The target is a cold-shock domain (CSD) protein from Pedobacter. The site lies mainly on its β-strands and neighbouring loops, and the binder is a nanobody. All structures and binding effects described here are computed, not measured.

Target sequence: MSQQRKGVVAHIDIEQNSGIIIDENCQDIYFSFKDLLSSVTINSWVYFEIVLSDNGLIATNIVAI

Starting nanobody: QVQLQESGGGLVQAGGSLRLSCTYSGQTFSIYRMGWFRQAPGKERETVATIVPVLGITQYADAVKGRFTISRDNAKDTVYLEMNSLKPEDTAVYYCASKRLRGGGSSRYNWGQGTQVTVSS

Here is the predicted structure of the unmutated complex.
Amino acid sequence: MSQQRKGVVAHIDIEQNSGIIIDENCQDIYFSFKDLLSSVTINSWVYFEIVLSDNGLIATNIVAI
Amino acid sequence: QVQLQESGGGLVQAGGSLRLSCTYSGQTFSIYRMGWFRQAPGKERETVATIVPVLGITQYADAVKGRFTISRDNAKDTVYLEMNSLKPEDTAVYYCASKRLRGGGSSRYNWGQGTQVTVSS
Repeated sequence: MSQQRKGVVAHIDIEQNSGIIIDENCQDIYFSFKDLLSSVTINSWVYFEIVLSDNGLIATNIVAI
Repeated sequence: QVQLQESGGGLVQAGGSLRLSCTYSGQTFSIYRMGWFRQAPGKERETVATIVPVLGITQYADAVKGRFTISRDNAKDTVYLEMNSLKPEDTAVYYCASKRLRGGGSSRYNWGQGTQVTVSS
């Protein structure tokens, strides 16, 4: 059961179709554009869920607030 | 490839101040966090301070809070570490580091060559 988290989009890379969210604990959370449920820009606040992957924590089900 | 160049290290008396500079160049588009780390002889490298250059979000190690300030000048692709009230235990090699967005979610710091800071009593 994943818990919904809140964070801010700190980086977007259009060429890699990915970005970084910084959560409320100042952790760097990777996301892929495929996991976006709404459009985001840098400084967008989002709700999301965390999943552990082989390469670390990733964000899923990302929705702009 | 990201290239990092540190400057500003040196010898200073306890209670003194130094400002370190780190200029970053090359493939810098994917950098989302910059930081200063340090390593004293016989100790592991430790975080001193980090900054998210786009948003200005900072973090500090407890040992340096209130004494050190990390800042950035995005127009010059430069980050700074202002070090005040220096103590002998601040003696270390200080490394500038960058954290880049990498495909697949993996992320690690890229390190500069380091600059020596020596605080004499």

Numbering is sequential along each chain, not by an antibody scheme. Replacements are always in the binder. Initially, CDR1 and CDR3 meet around target D28 and I20, while CDR2 lies against target V8, A10 and I22.

## Variant 1

P53F replaces a CDR2 proline with no stable target contact. Modelling suggests better binding, and F53 is carried forward. It only grazes target A10, but binder L55 gains packing on target I42, so the benefit may come from a repositioned loop.

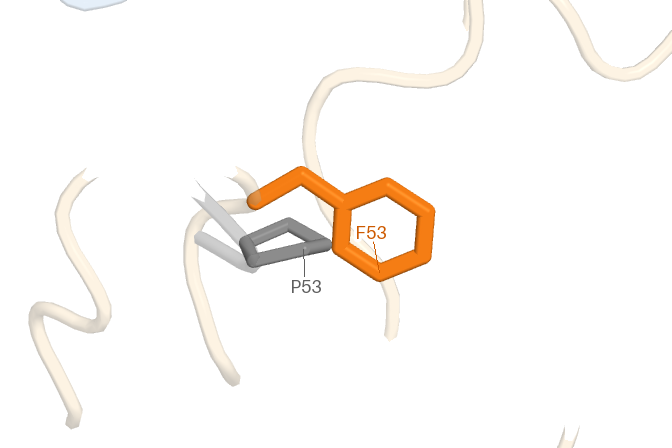
P53F, with no target residue near enough to draw; close-ups show old side chains gray, new ones orange and target residues blue. Only one of the repeated predictions is pictured each time, with dashes for its possible hydrogen bonds; the description keeps to bonds found in a majority of the models.

## Variant 2

I57V, G105T and S106G alter light contacts with target V8 (I57) and Y30 and N55 (G105), and firmer packing on target N55 (S106). The complex is predicted to form far less readily than with the best design so far. No reliable pose emerges, leaving the cause unresolved.

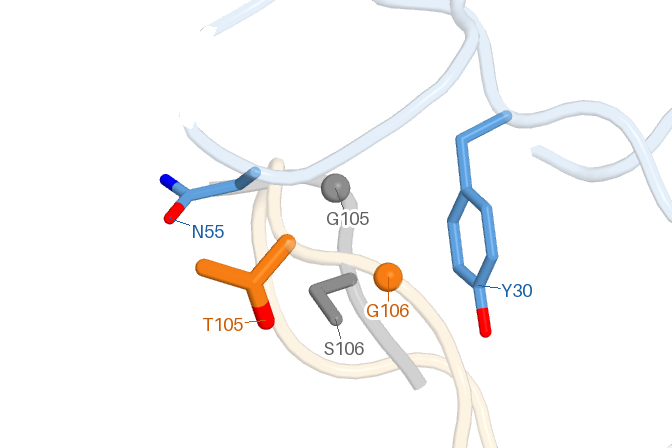
G105T and S106G with target Y30 and N55.

## Variant 3

F29E and G105F change lightly contacting residues, while L55N removes a leucine packed against target V8, A10, I42 and N43. The predicted effect on binding is detrimental. The pose shifts: F105 packs on target Y30 and N55, but the new asparagine makes little contact, and CDR3 loses backbone hydrogen bonds to target Q16 and N55. These losses probably outweigh the added packing.

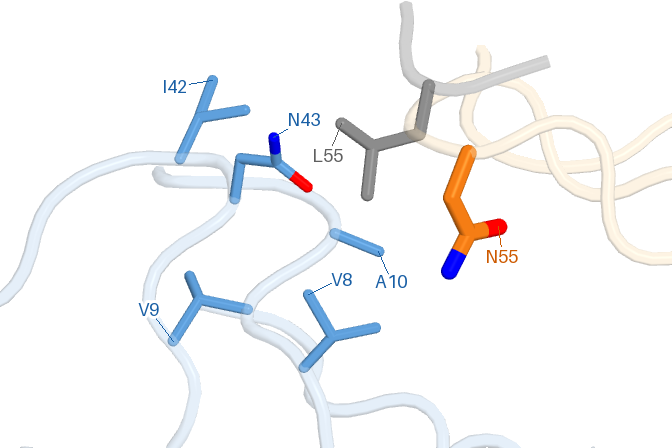
L55N with target V8, V9, A10, I42 and N43.

## Variant 4

Y32R, I57L and G105Y replace two lightly contacting residues and Y32, which packs on target H11, I20 and D28 and hydrogen-bonds to D28. The modelled interaction is much weaker, with no dependable pose. Arginine could pair with aspartate, but may substitute poorly for a ring against target I20.

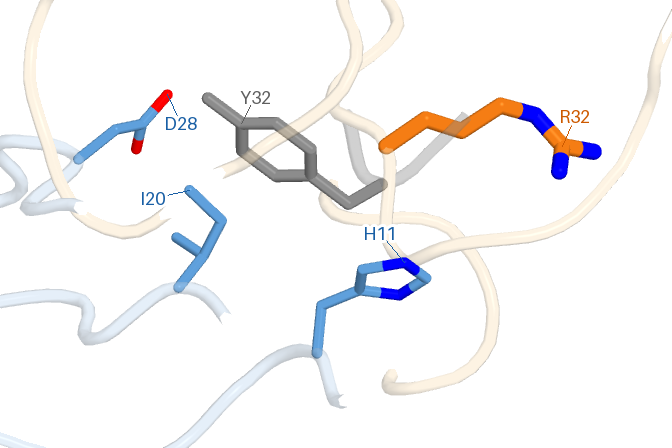
Y32R overlaid on the earlier pose, with target H11, I20 and D28.

## Variant 5

S30E, Y32R and G105D place charges at the same tyrosine, at a serine brushing target H11 and at the glycine near target Y30. This variant is expected to bind far less avidly. It has no credible pose; losing the ring is again a plausible cause, though not an isolated one.

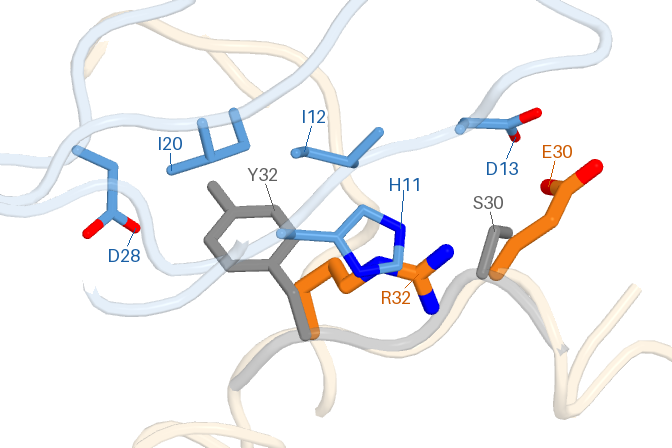
Y32R and S30E overlaid on the earlier pose, with target H11, I20 and D28.

## Variant 6

V52L and R102G change residues that now lightly touch target A10 and I22 (V52) and Q16 and Y30 (R102). Modelling suggests much poorer binding. L52 packs on target I22 and G102 keeps both light contacts, so the contacts do not explain the decline.

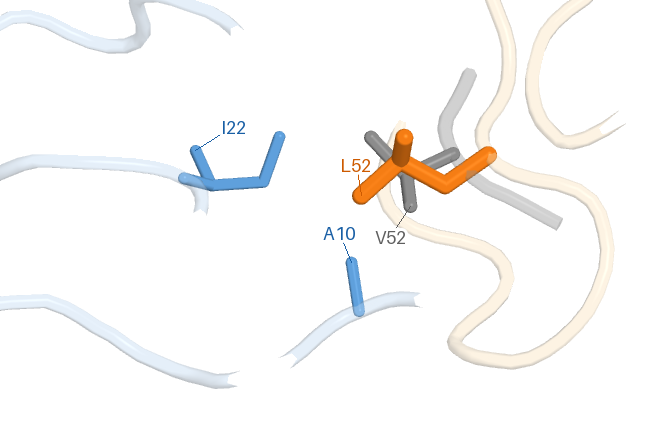
V52L with target A10 and I22.

## Variant 7

R33Y, G105V and S106H alter an arginine salt-bridged to target D28 and the CDR3 pair beside target N55. The complex is predicted to form far less readily, and no pose is trustworthy. Tyrosine cannot preserve the charge pair, which may contribute.

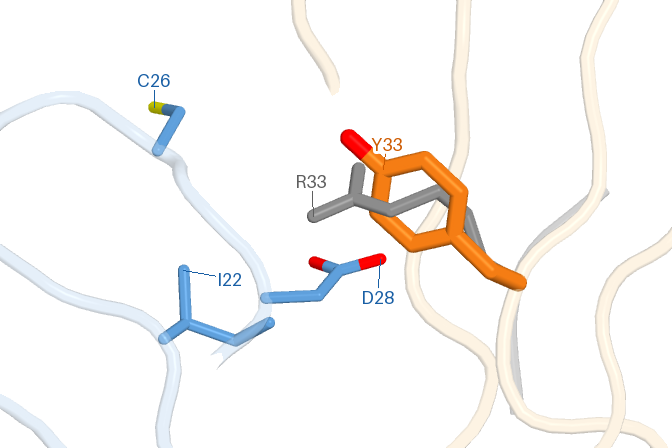
R33Y overlaid on the earlier pose, with target I22, C26 and D28.

## Variant 8

Y32R, F53L and L101E replace the CDR1 tyrosine, the phenylalanine grazing target A10, and a leucine packed on target H11, D13, G19, I20 and Y30. The computed effect is strongly detrimental, with no reliable pose. Two charges now replace the groups covering target I20, and E101 might also repel target D13.

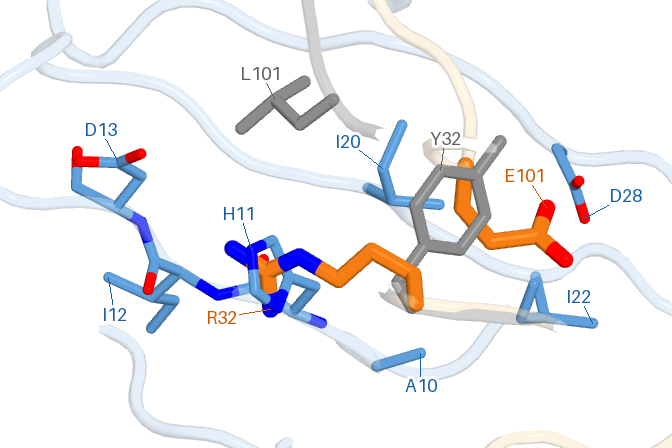
L101E and Y32R overlaid on the earlier pose, with target residues including H11, D13, I20 and D28.

## Variant 9

L55D alone replaces the leucine on target V8, A10, I42 and N43. The predicted interaction is much weaker than that of the best design so far, and no pose is convincing. Hydrophobic packing is probably lost here with nothing to compensate.

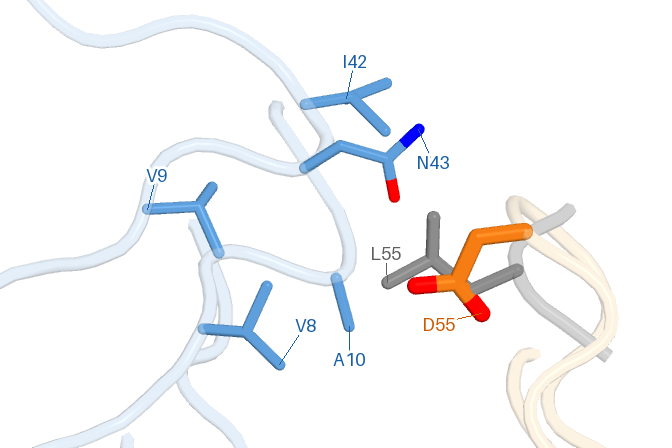
L55D with target V8, V9, A10, I42 and N43.

## Variant 10

L55G and G56D change that leucine and its neighbour, which has no stable target contact. The variant is expected to bind less avidly. Neither new residue engages the target, and the hydrogen bond to target Q16 disappears. Binder V54 gains packing on target A10 and N43, perhaps partly covering for the leucine.

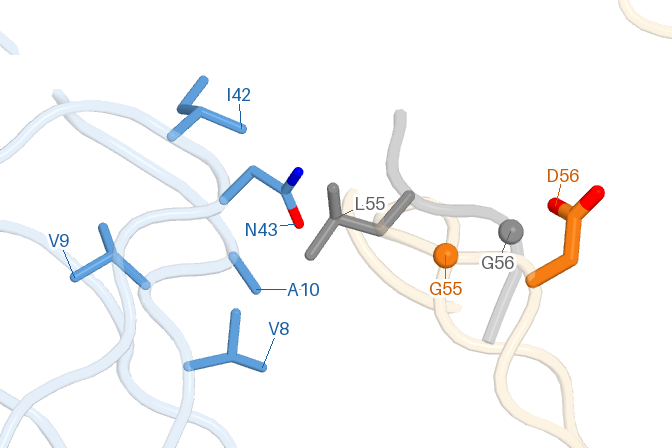
L55G and G56D with target V8, V9, A10, I42 and N43.

## Variant 11

L55D, I57R and R102S replace the same leucine, the isoleucine grazing target V8 and the arginine grazing target Q16 and Y30. Modelling suggests better binding, and all three are carried forward.

R57 packs on target I22 and hydrogen-bonds to the backbone of target I22 and D23, while D55 and S102 make only light contact. Binder Y32 and V54 gain packing on target A10, although contacts with target D13, Q16 and I42 are lost. Since L55D alone is unfavorable, its partners evidently compensate. The likelier contributor is R57, whose long side chain can donate hydrogen bonds to backbone carbonyls.

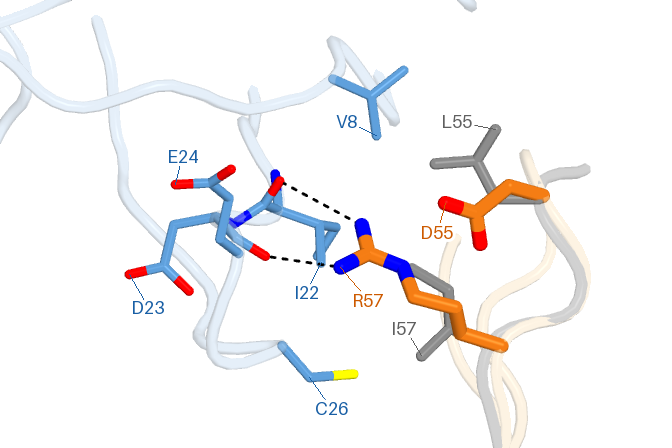
L55D and I57R, with the old binder overlaid on the new pose, beside target V8, I22 and D23.

## Variant 12

F29S and R108W change a residue brushing target H11 and one without stable target contact. The complex is predicted to form more readily, and both are carried forward. Neither adds a direct contact. Elsewhere, binder R33 packs on target C26, and G103 and S106 hydrogen-bond to target N55 and D28 respectively, while Y32 loses packing on target I22. The benefit may be indirect, through loop conformation.

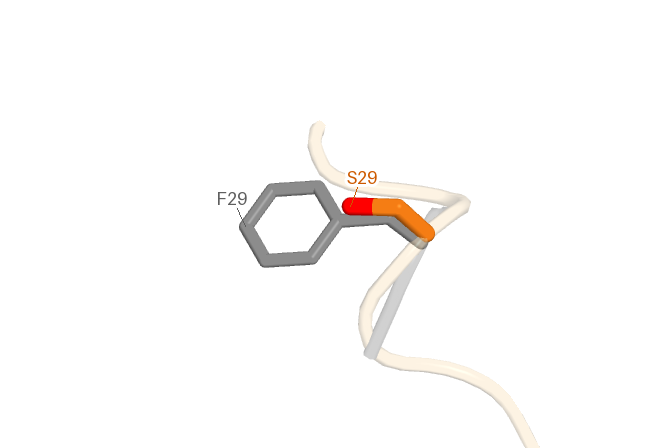
F29S, with no target residue near enough to draw.

## Variant 13

K99Y and G103N replace a lysine salt-bridged to target D28 and a glycine whose backbone bonds to target N55. The computed effect, relative to variant 12, is detrimental. Both new residues make only light contact, and binder S106 also loses its bond to target D28. A depleted polar network is the likely reason.

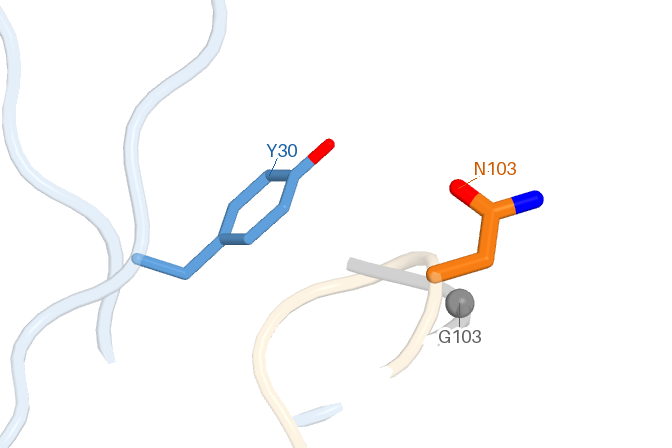
G103N with target Y30.

## Variant 14

R33Y, R57K and S106G replace two partners of target D28 (R33, S106) and the arginine bonded to the backbone of target I22 and D23. The modelled interaction is much weaker, without a dependable pose. Lysine keeps the charge but not arginine's hydrogen-bonding geometry; any of the three could be responsible.

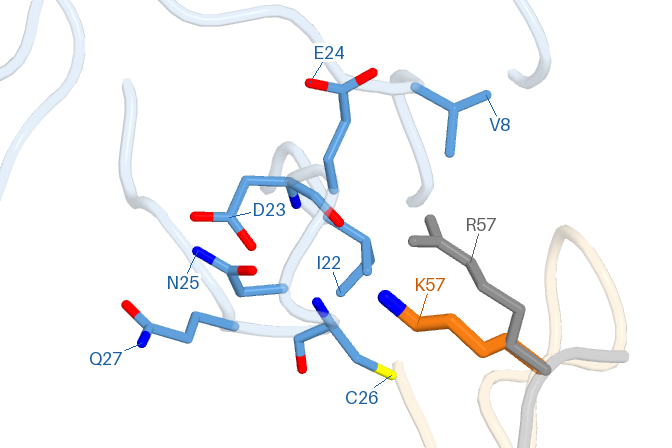
R57K overlaid on the earlier pose, with target residues including I22, D23 and C26.

## Variant 15

F53L and L101F change a residue now without stable contact and the leucine on target H11, S18, G19, I20 and Y30. The variant is expected to bind far less avidly. F101 keeps those contacts and adds target D13, and binder G103 bonds to target Q16 instead of N55, but S106 loses its bond to target D28. The larger ring may displace CDR3, though F53L could also matter.

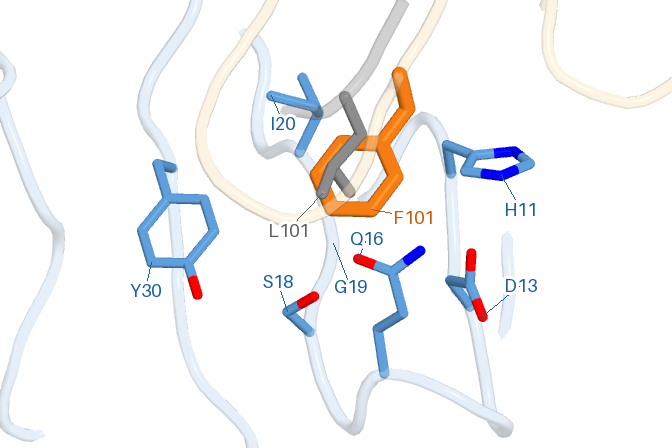
L101F with target residues including H11, D13, I20 and Y30.

## Variant 16

R57M and G104T replace the backbone-binding arginine and a glycine lightly touching target Y30, N55 and I58. Modelling suggests much poorer binding. M57 packs on target C26, T104 packs on target Y30, and binder Q59 bonds to the backbone of target N25. However, methionine cannot make arginine's hydrogen bonds, and G103 loses its bond to target N55; these losses probably dominate.

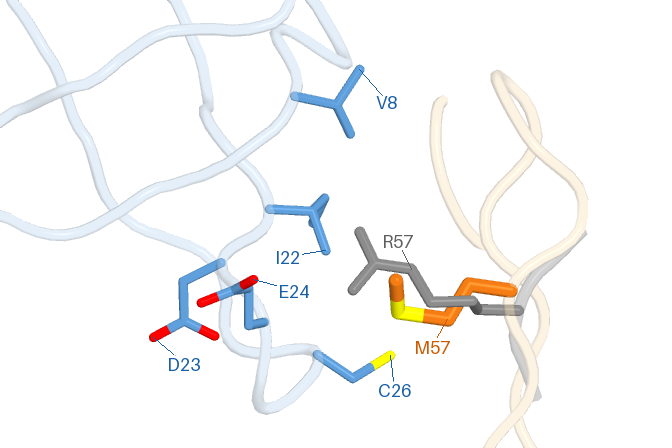
R57M with target V8, I22, D23, E24 and C26.

## What the predictions favor

Variant 12 is the best overall, carrying F29S, P53F, L55D, I57R, R102S and R108W. It is predicted to bind far better than the starting nanobody, with a confidently modelled interface.

Final sequence: QVQLQESGGGLVQAGGSLRLSCTYSGQTSSIYRMGWFRQAPGKERETVATIVFVDGRTQYADAVKGRFTISRDNAKDTVYLEMNSLKPEDTAVYYCASKRLSGGGSSWYNWGQGTQVTVSS

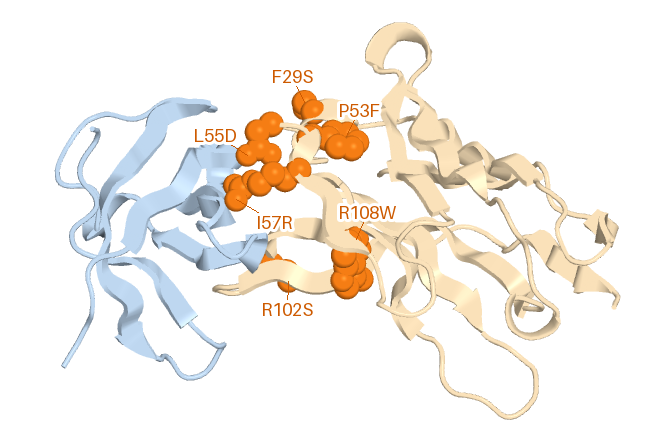
The final complex, with the target pale blue, the binder pale orange and side chains changed from the start as orange spheres.

The predictions favor surrounding target D28 with positive charges at binder positions 33 and 99 and hydroxyl groups from Y32 and S106. The adjacent strand surface suits the ring of Y32 and a leucine at 101, both against target H11 and I20. In CDR2, V52 and V54 cover target I22, V8 and A10, and an arginine at 57 engages the backbone of target I22 and D23. Binder G103 supplies a backbone bond to target N55.

Changes to avoid include arginine at 32, tyrosine at 33 or 99, glutamate or phenylalanine at 101, and side chains on glycines 103 to 105, although each was tried only alongside other replacements. Giving up the leucine at 55 is favored only together with I57R and R102S. Added packing generally appears a poor trade for this site's hydrogen bonds and salt bridges.